Substitutions in a minibinder against an HTH cro/C1-type domain-containing protein

The target is an HTH cro/C1-type domain-containing protein, possibly just one domain of it.

Target sequence: MRQKKSAILEAVHETAKDLHKAGLMNQTTLRSFEHLCLPPIEPLEPLQIKEIRESSQVSQAVFARILNISPSTVQKWEIGQKRPSGASLKLLHLIKNRGLNSVLY

Starting binder sequence: SEIAIRARDPENQALLRRHMAELEGYLREIEETGKGTKHEESVLLQMMIVVAKLMGLITDEAAEELIRRVKAANQ

Folding the sequences together gives this model.
């Protein structure tokens, strides 16, 4: 599921890209705009977390080992007893968008 | 600076004006509908207005007014 980006954020992002292309904005400033203009890290619902793992074709135990967390944590995420932390949330989004190999690297 | 020199090039000025007009159009729509902006939208609009001021596209006074309008629209 793709999150729809705000029209304002899209317009600001395009402006920053064009300014950088024209030599009016350095790379560091462009990166700041890109970070802020990208969709926010959305929370993941328990069903979404389960779907990410299942589409990766691994058990909860294997998924936990790959993420370097306990299997109990993965189970609690999938039943809604715990929410992923900021780092774990970013890793889950990375797996969702690019596949499990993005973390096995 | 070299960035300030490039910013005064007529082609770059035209580019900046087109982008600023688009952003002001979104701000005008928000003001007319009363929808408001999210905090991150407000921050990014203010950052871009400051960049436009530093590039010499708009005066300090115009930038201050645009920032006031953006802050007023922020929920």
């Amino acid at each position: 599921m793709r999150q729809k980006k705000s029209a304002i954020l899209e317009a600001v992002h395009e402006t920053a890209k064009d300014l950088h292309k024209a030599g009016l904005m350095n790379q560091t400033t462009l990166r700041s705009f890109e970070h802020l203009c990208l969709p926010p890290i959305e929370p993941l619902e328990p069903l979404q977390i389960k779907e990410i793992r299942e589409s990766s074709q691994v058990s909860q135990a294997v998924f936990a080992r790959i993420l370097n967390i306990s299997p109990s944590t993965v189970q609690k995420w999938e039943i809604g007893q715990k929410r992923p932390s900021g780092a774990s949330l970013k890793l889950l989004h990375l797996i969702k968008n690019r596949g499990l190999n993005s973390v096995l690297y | 600076s070299e960035i300030a020199i490039r910013a005064r090039d007529p082609e770059n000025q035209a580019l900046l004006r087109r982008h600023m007009a688009e952003l002001e159009g979104y701000l005008r729509e928000i003001e007319e509908t009363g929808k408001g902006t999210k905090h991150e939208e407000s921050v990014l609009l203010q950052m871009m207005i400051v960049v436009a001021k530093l590039m010499g596209l708009i005066t300090d006074e115009a930038a201050e007014e645009l920032i006031r309008r953006v802050k007023a629209a922020n929920q």

All structures and binding outcomes here are computer predictions, not measurements.

1. Q: What does p.Val51Leu do in the binder's third helix? A: It makes no real difference in the prediction. The model cannot place the binder reliably with either residue, so there are no dependable contacts to compare. The starting design remains the running best.

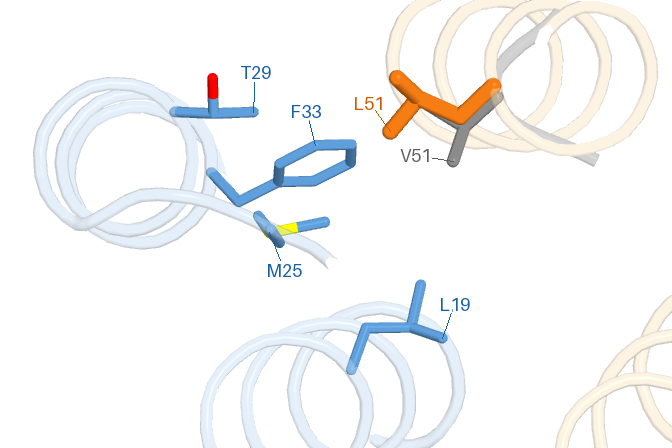
Close-up of p.Val51Leu with target Leu19, Met25, Thr29 and Phe33, showing the old side chain in gray, the new one in orange and target residues in blue. In every panel, a dashed line is a polar contact in that particular model; the text counts only contacts that most of the models share.

2. Q: How does p.Tyr26His fare in the second helix? A: It is predicted to bind better and becomes the running best. The placement was uncertain with tyrosine, but His26 now rests against target Ala7 and Ile8. The smaller ring may fit more easily beside this target helix, though we have no reliable earlier pose to check that against.

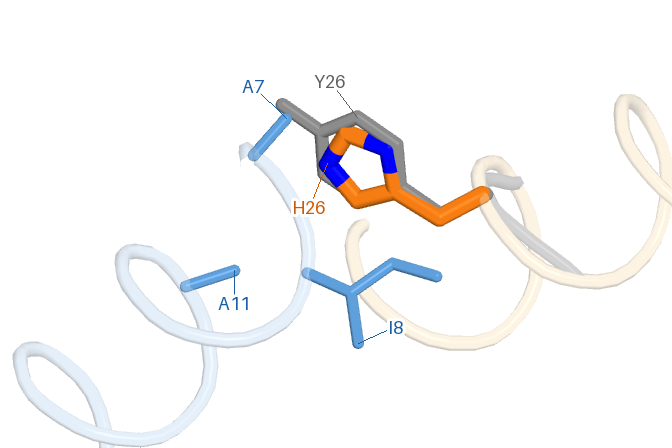
Close-up of p.Tyr26His with target Ala7, Ile8 and Ala11, the old binder overlaid on the new pose.

3. Q: What follows from p.Asn12Asp, earlier in the same helix? A: It comes out far behind in the prediction and is dropped. Binder Asn12 lies against target Leu24, whereas the aspartate version has no dependable placement at all. The two side chains are similar in shape, so the likely difficulty is holding a negative charge next to a hydrophobic residue.

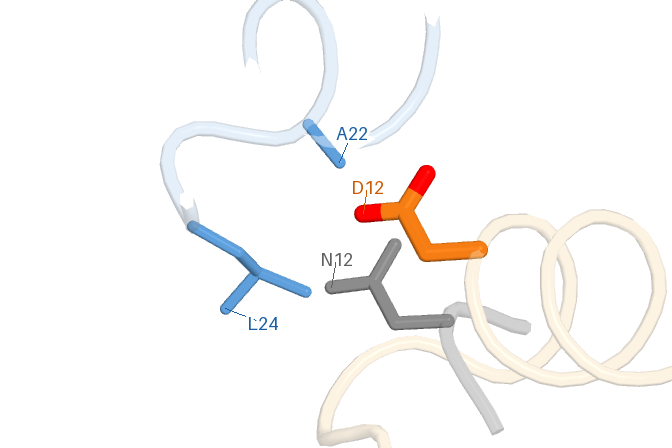
Close-up of p.Asn12Asp with target Ala22 and Leu24.

4. Q: What about p.Gly36Tyr, in the loop between the binder's second and third helices? A: The calculation strongly favors it, and it is carried forward. Neither residue makes a lasting contact with the target, yet the pose shifts. Binder His39 gains contact with target Leu9 and Leu36, including a hydrogen bond to the latter's backbone. Binder Leu15 leaves target Asp18, and binder Leu23 leaves target Ala11 and Val12. The effect seems indirect, perhaps because tyrosine steadies a loop that glycine leaves flexible.

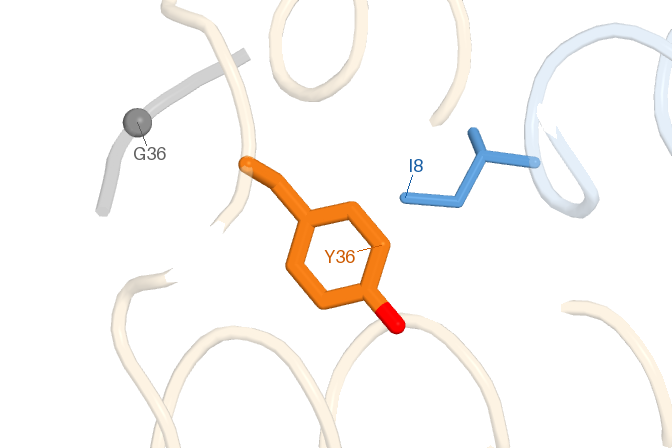
Close-up of p.Gly36Tyr with target Ile8, the old binder overlaid on the new pose.

5. Q: How does the third helix respond to p.Leu44Phe? A: The prediction is about level, so leucine stays. Binder Leu44 touches target Ile8, and phenylalanine reaches Val12 as well. Meanwhile, binder His39, Val43 and Met47 lose contact with target Leu9, Val12 and Met25, respectively. The ring's extra reach may be offset by a looser fit around it.

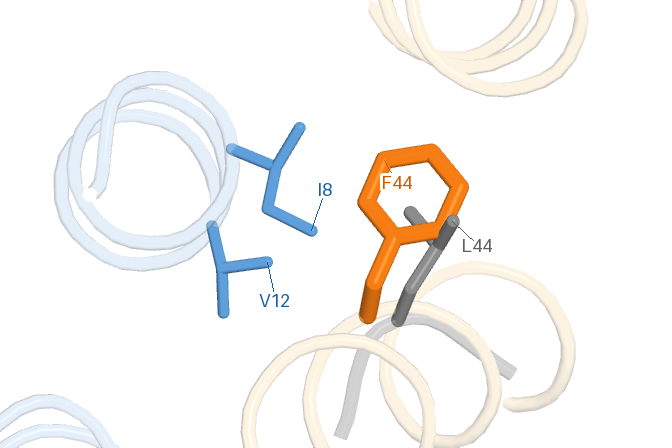
Close-up of p.Leu44Phe with target Ile8 and Val12.

6. Q: What happens with p.Leu54Arg, farther along that helix? A: It is predicted to bind much worse and is discarded. Binder Leu54 only grazes target Leu19 and Leu24, while arginine, in a shifted pose, brushes target Leu104 and Tyr105. Binder Leu23 regains target Ala11 and Val12, and binder Glu41 hydrogen-bonds to target Ser6. However, binder His26, Ile30 and His39 lose target Ala7, Ile8 and Leu9, respectively. A charge probably suits the leucine-lined surroundings poorly, even where the original contact is light.

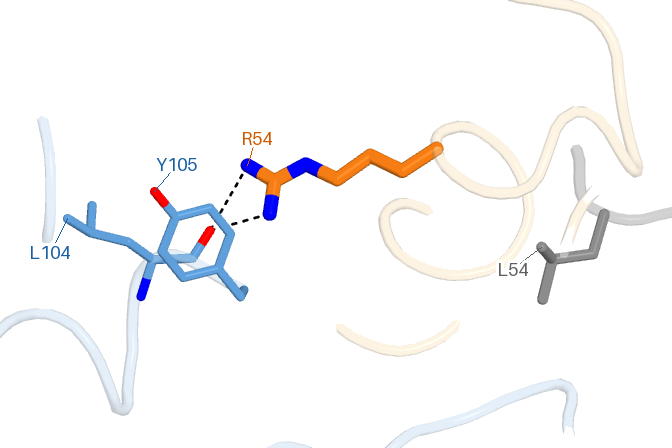
Close-up of p.Leu54Arg with target Leu104 and Tyr105, the old binder overlaid on the new pose.

7. Q: Where does p.Val43Leu, also in the third helix, leave us? A: It roughly ties with the running best in the calculation and is not kept. Binder Val43 sits against target Leu9, Val12 and Leu36, and leucine trades Val12 for Phe33. Binder Leu15 gains target Asp18, while binder Val50 loses target Phe33. This looks like an even exchange within a hydrophobic patch.

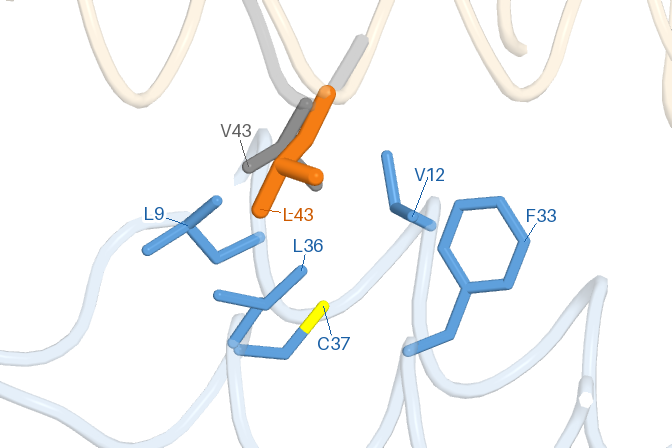
Close-up of p.Val43Leu with target Leu9, Val12, Phe33, Leu36 and Cys37.

8. Q: Back in the binder's loop, what does p.Tyr36Gln do? A: It is heavily disfavored by the calculation, so tyrosine stays. Neither side chain holds on to the target, but the pose moves again. Binder His39 loses target Leu9 and its hydrogen bond to the target Leu36 backbone, and binder Leu16 loses target Leu24. Contacts from binder Leu15 and Leu23 seen with glycine return, and binder Glu41 bonds to target Ser6. Simply replacing glycine is apparently not enough, and tyrosine's bulk or hydrophobic character may matter.

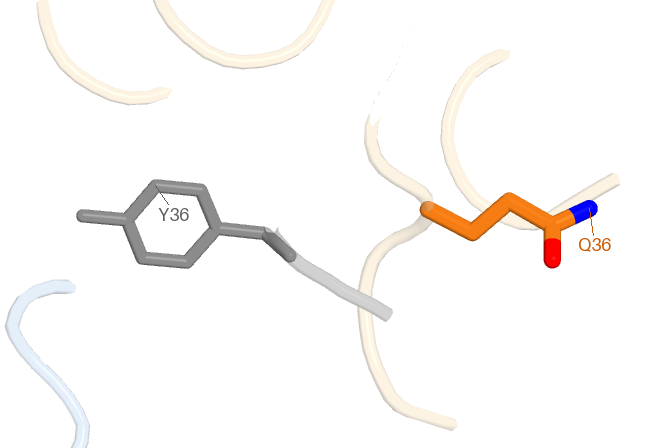
Close-up of p.Tyr36Gln, the old binder overlaid on the new pose, with no target residue near enough to draw.

9. Q: What is the effect of p.Val43Trp? A: It comes out behind in the prediction and is set aside. Tryptophan gives up valine's contacts with target Leu9 and Val12, lies against Phe33, Leu36 and Cys37, and hydrogen-bonds to the target Leu36 backbone. Binder Glu40 gains some contact with target Ser6, but binder His39, Gln46 and Met47 lose target Leu36, Phe33 and Met25, respectively. Since leucine is tolerated, the large, rigid ring probably crowds its neighbors.

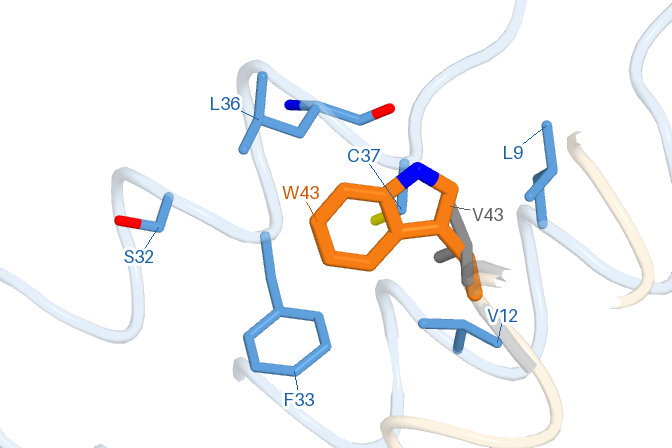
Close-up of p.Val43Trp with target Leu9, Val12, Ser32, Phe33, Leu36 and Cys37.

10. Q: How does p.His39Arg fare near the start of the third helix? A: Predicted binding is essentially unchanged, and histidine is retained. Binder His39 nestles against target Leu9 and Leu36 and hydrogen-bonds to the Leu36 backbone. Arginine loses the packing but bonds to the backbone of both target Leu36 and Leu38. Its long hydrogen-bond-donating side chain may make up through polar contact what it gives up in fit.

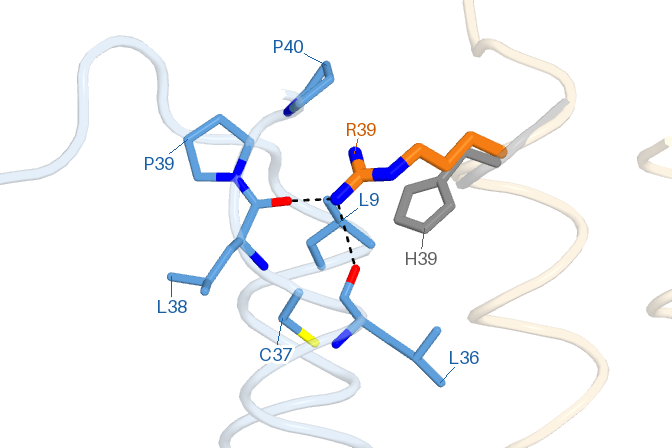
Close-up of p.His39Arg with target Leu9, Leu36, Cys37, Leu38, Pro39 and Pro40.

11. Q: What comes of p.Tyr36Leu in the binder's loop? A: The calculation finds little to choose between them, so tyrosine remains. Tyrosine has no persistent target contact, and leucine only skims target Ile8. With glycine and glutamine far behind, the position seems to want a sizable hydrophobic group, aromatic or not. Direct contacts do not explain that preference.

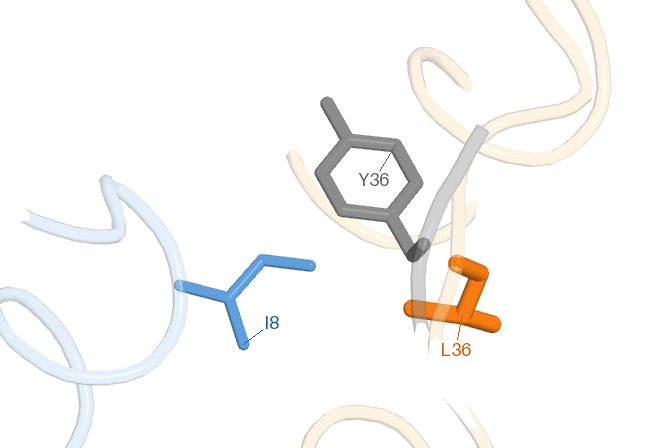
Close-up of p.Tyr36Leu with target Ile8.

12. Q: And p.Leu54Ile? A: It finishes about even in the prediction and is not adopted. Where leucine grazes target Leu19 and Leu24, isoleucine settles against Leu24. Binder Leu15 gains target Asp18 and Leu19, and binder Leu16 also reaches target Leu19. The added contacts bring no clear advantage, but the contrast with arginine supports keeping this position hydrophobic.

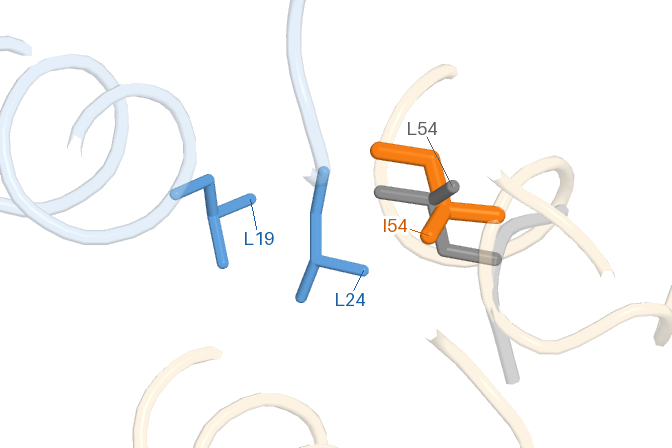
Close-up of p.Leu54Ile with target Leu19 and Leu24.

13. Q: What does p.Glu40Ser do near the start of the third helix? A: It falls far behind in the prediction and is dropped. Binder Glu40 hydrogen-bonds to target Ser6 while lying along Ile8 and Leu9. Serine keeps only a faint touch on Leu9, and binder His39 loses that same target residue. Serine is probably too short to supply either the hydrogen bond or the packing.

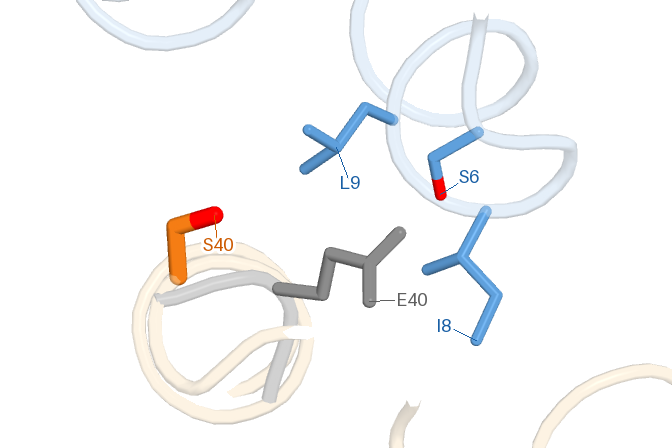
Close-up of p.Glu40Ser with target Ser6, Ile8 and Leu9.

14. Q: How does p.Glu40Arg compare? A: It is predicted to bind far worse, so glutamate stays. In a shifted pose, arginine abandons target Ser6, Ile8 and Leu9 and hydrogen-bonds to the backbone of target Leu36 and Leu38. Binder His39 loses its hold on target Leu9 and Leu36, while binder Leu15, Leu16 and Leu23 pick up contacts elsewhere. Length alone seems insufficient: glutamate can accept a hydrogen bond from target Ser6, whereas arginine is a donor and may compete with binder His39.

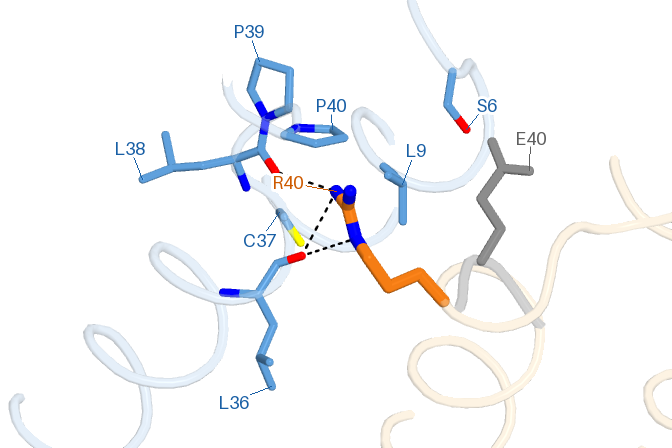
Close-up of p.Glu40Arg with target Ser6, Leu9, Leu36, Cys37, Leu38, Pro39 and Pro40.

15. Q: What about p.Met47Ile, midway along the third helix? A: The computed outcome hardly moves, and methionine is kept. Binder Met47 touches target Val12, Thr15, Ala16, Met25 and Phe33. The shorter isoleucine preserves all but Met25, which suggests that this contact is dispensable when the rest of the largely nonpolar patch is covered.

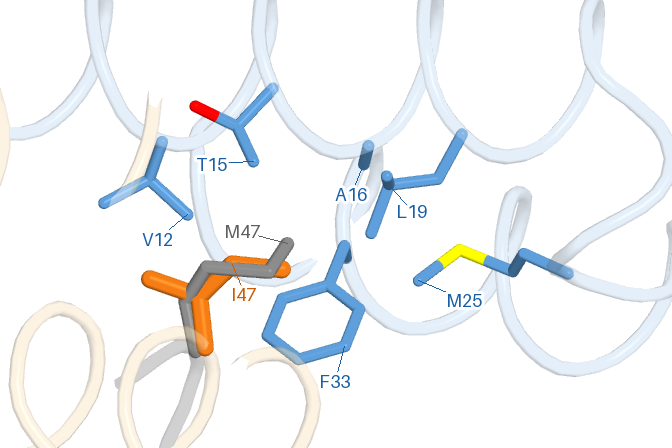
Close-up of p.Met47Ile with target Val12, Thr15, Ala16, Leu19, Met25 and Phe33.

16. Q: How does p.Val43Met turn out? A: It is on a par with the running best in the prediction, so valine stays. Both residues contact target Leu9, Val12 and Leu36. Binder Leu54 gains firmer contact with target Leu19, while binder Met47 and Val50 lose target Met25 and Phe33, respectively. A flexible chain can presumably adapt to a space that tryptophan crowds.

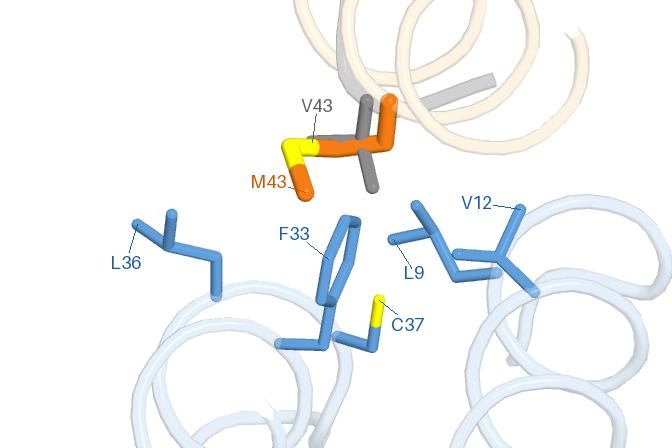
Close-up of p.Val43Met with target Leu9, Val12, Phe33, Leu36 and Cys37.

17. Q: What does p.Gln46Ile do in the same helix? A: Predicted binding stays about the same, and the substitution is not kept. Glutamine and isoleucine both lean on target Phe33, though binder Val50 loses that ring in the isoleucine version. Making this contact more hydrophobic appears to offer no net benefit.

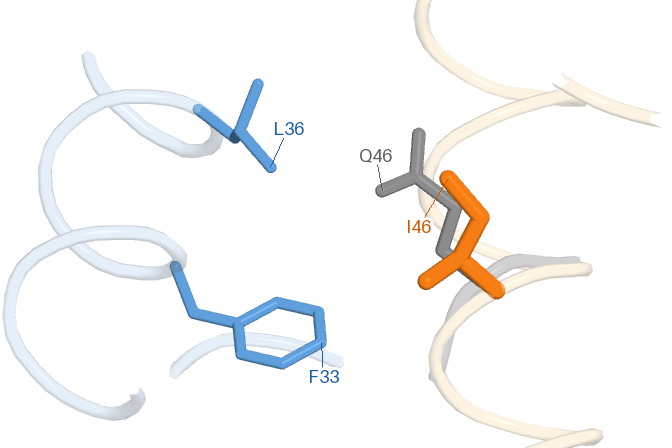
Close-up of p.Gln46Ile with target Phe33 and Leu36.

The best design overall carries p.Tyr26His + p.Gly36Tyr. It comes out far ahead of the starting design in the prediction, with a confidently modelled interface.

Final binder sequence: SEIAIRARDPENQALLRRHMAELEGHLREIEETGKYTKHEESVLLQMMIVVAKLMGLITDEAAEELIRRVKAANQ

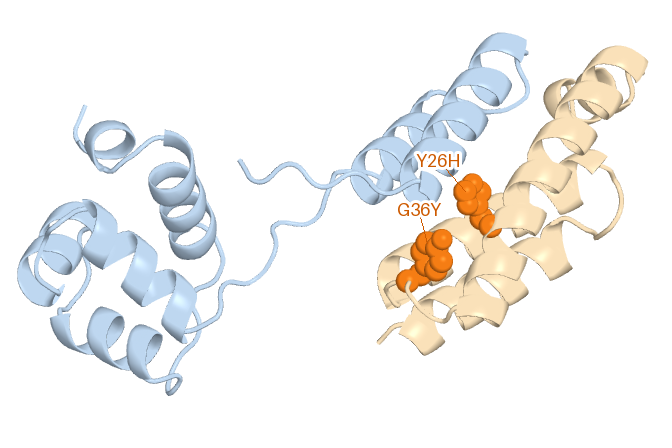
The whole final complex, with the target in pale blue, the binder in pale orange and the side chains that differ from the start as orange spheres.

So what does this target want? The predictions favor a binder whose third helix covers the hydrophobic surface around target Ile8, Leu9, Val12, Phe33 and Leu36. Binder positions 43, 44 and 47 suit nonpolar side chains, with some freedom of shape, supported by Gln46 and Val50 against target Phe33. At that helix's start, the predictions favor Glu40 reaching target Ser6, and a hydrogen-bond donor, histidine or arginine, at binder position 39 facing the target backbone. Position 54 does best with leucine or isoleucine, and loop position 36 with tyrosine or leucine, despite having little direct contact.

In the binder's second helix, histidine is favored over tyrosine at position 26, beside target Ala7 and Ile8, as is neutral Asn12 beside target Leu24. The modelled interface also includes positions untested here: binder Ile3 and Leu16 on target Leu24, binder Arg6 bonding to the target Gly23 backbone, binder His19 bonding to target Thr15 and Asp18, and binder Ile30 on target Ile8. On the binder, the predictions argue against aspartate at 12, glycine or glutamine at 36, serine or arginine at 40, tryptophan at 43 and arginine at 54.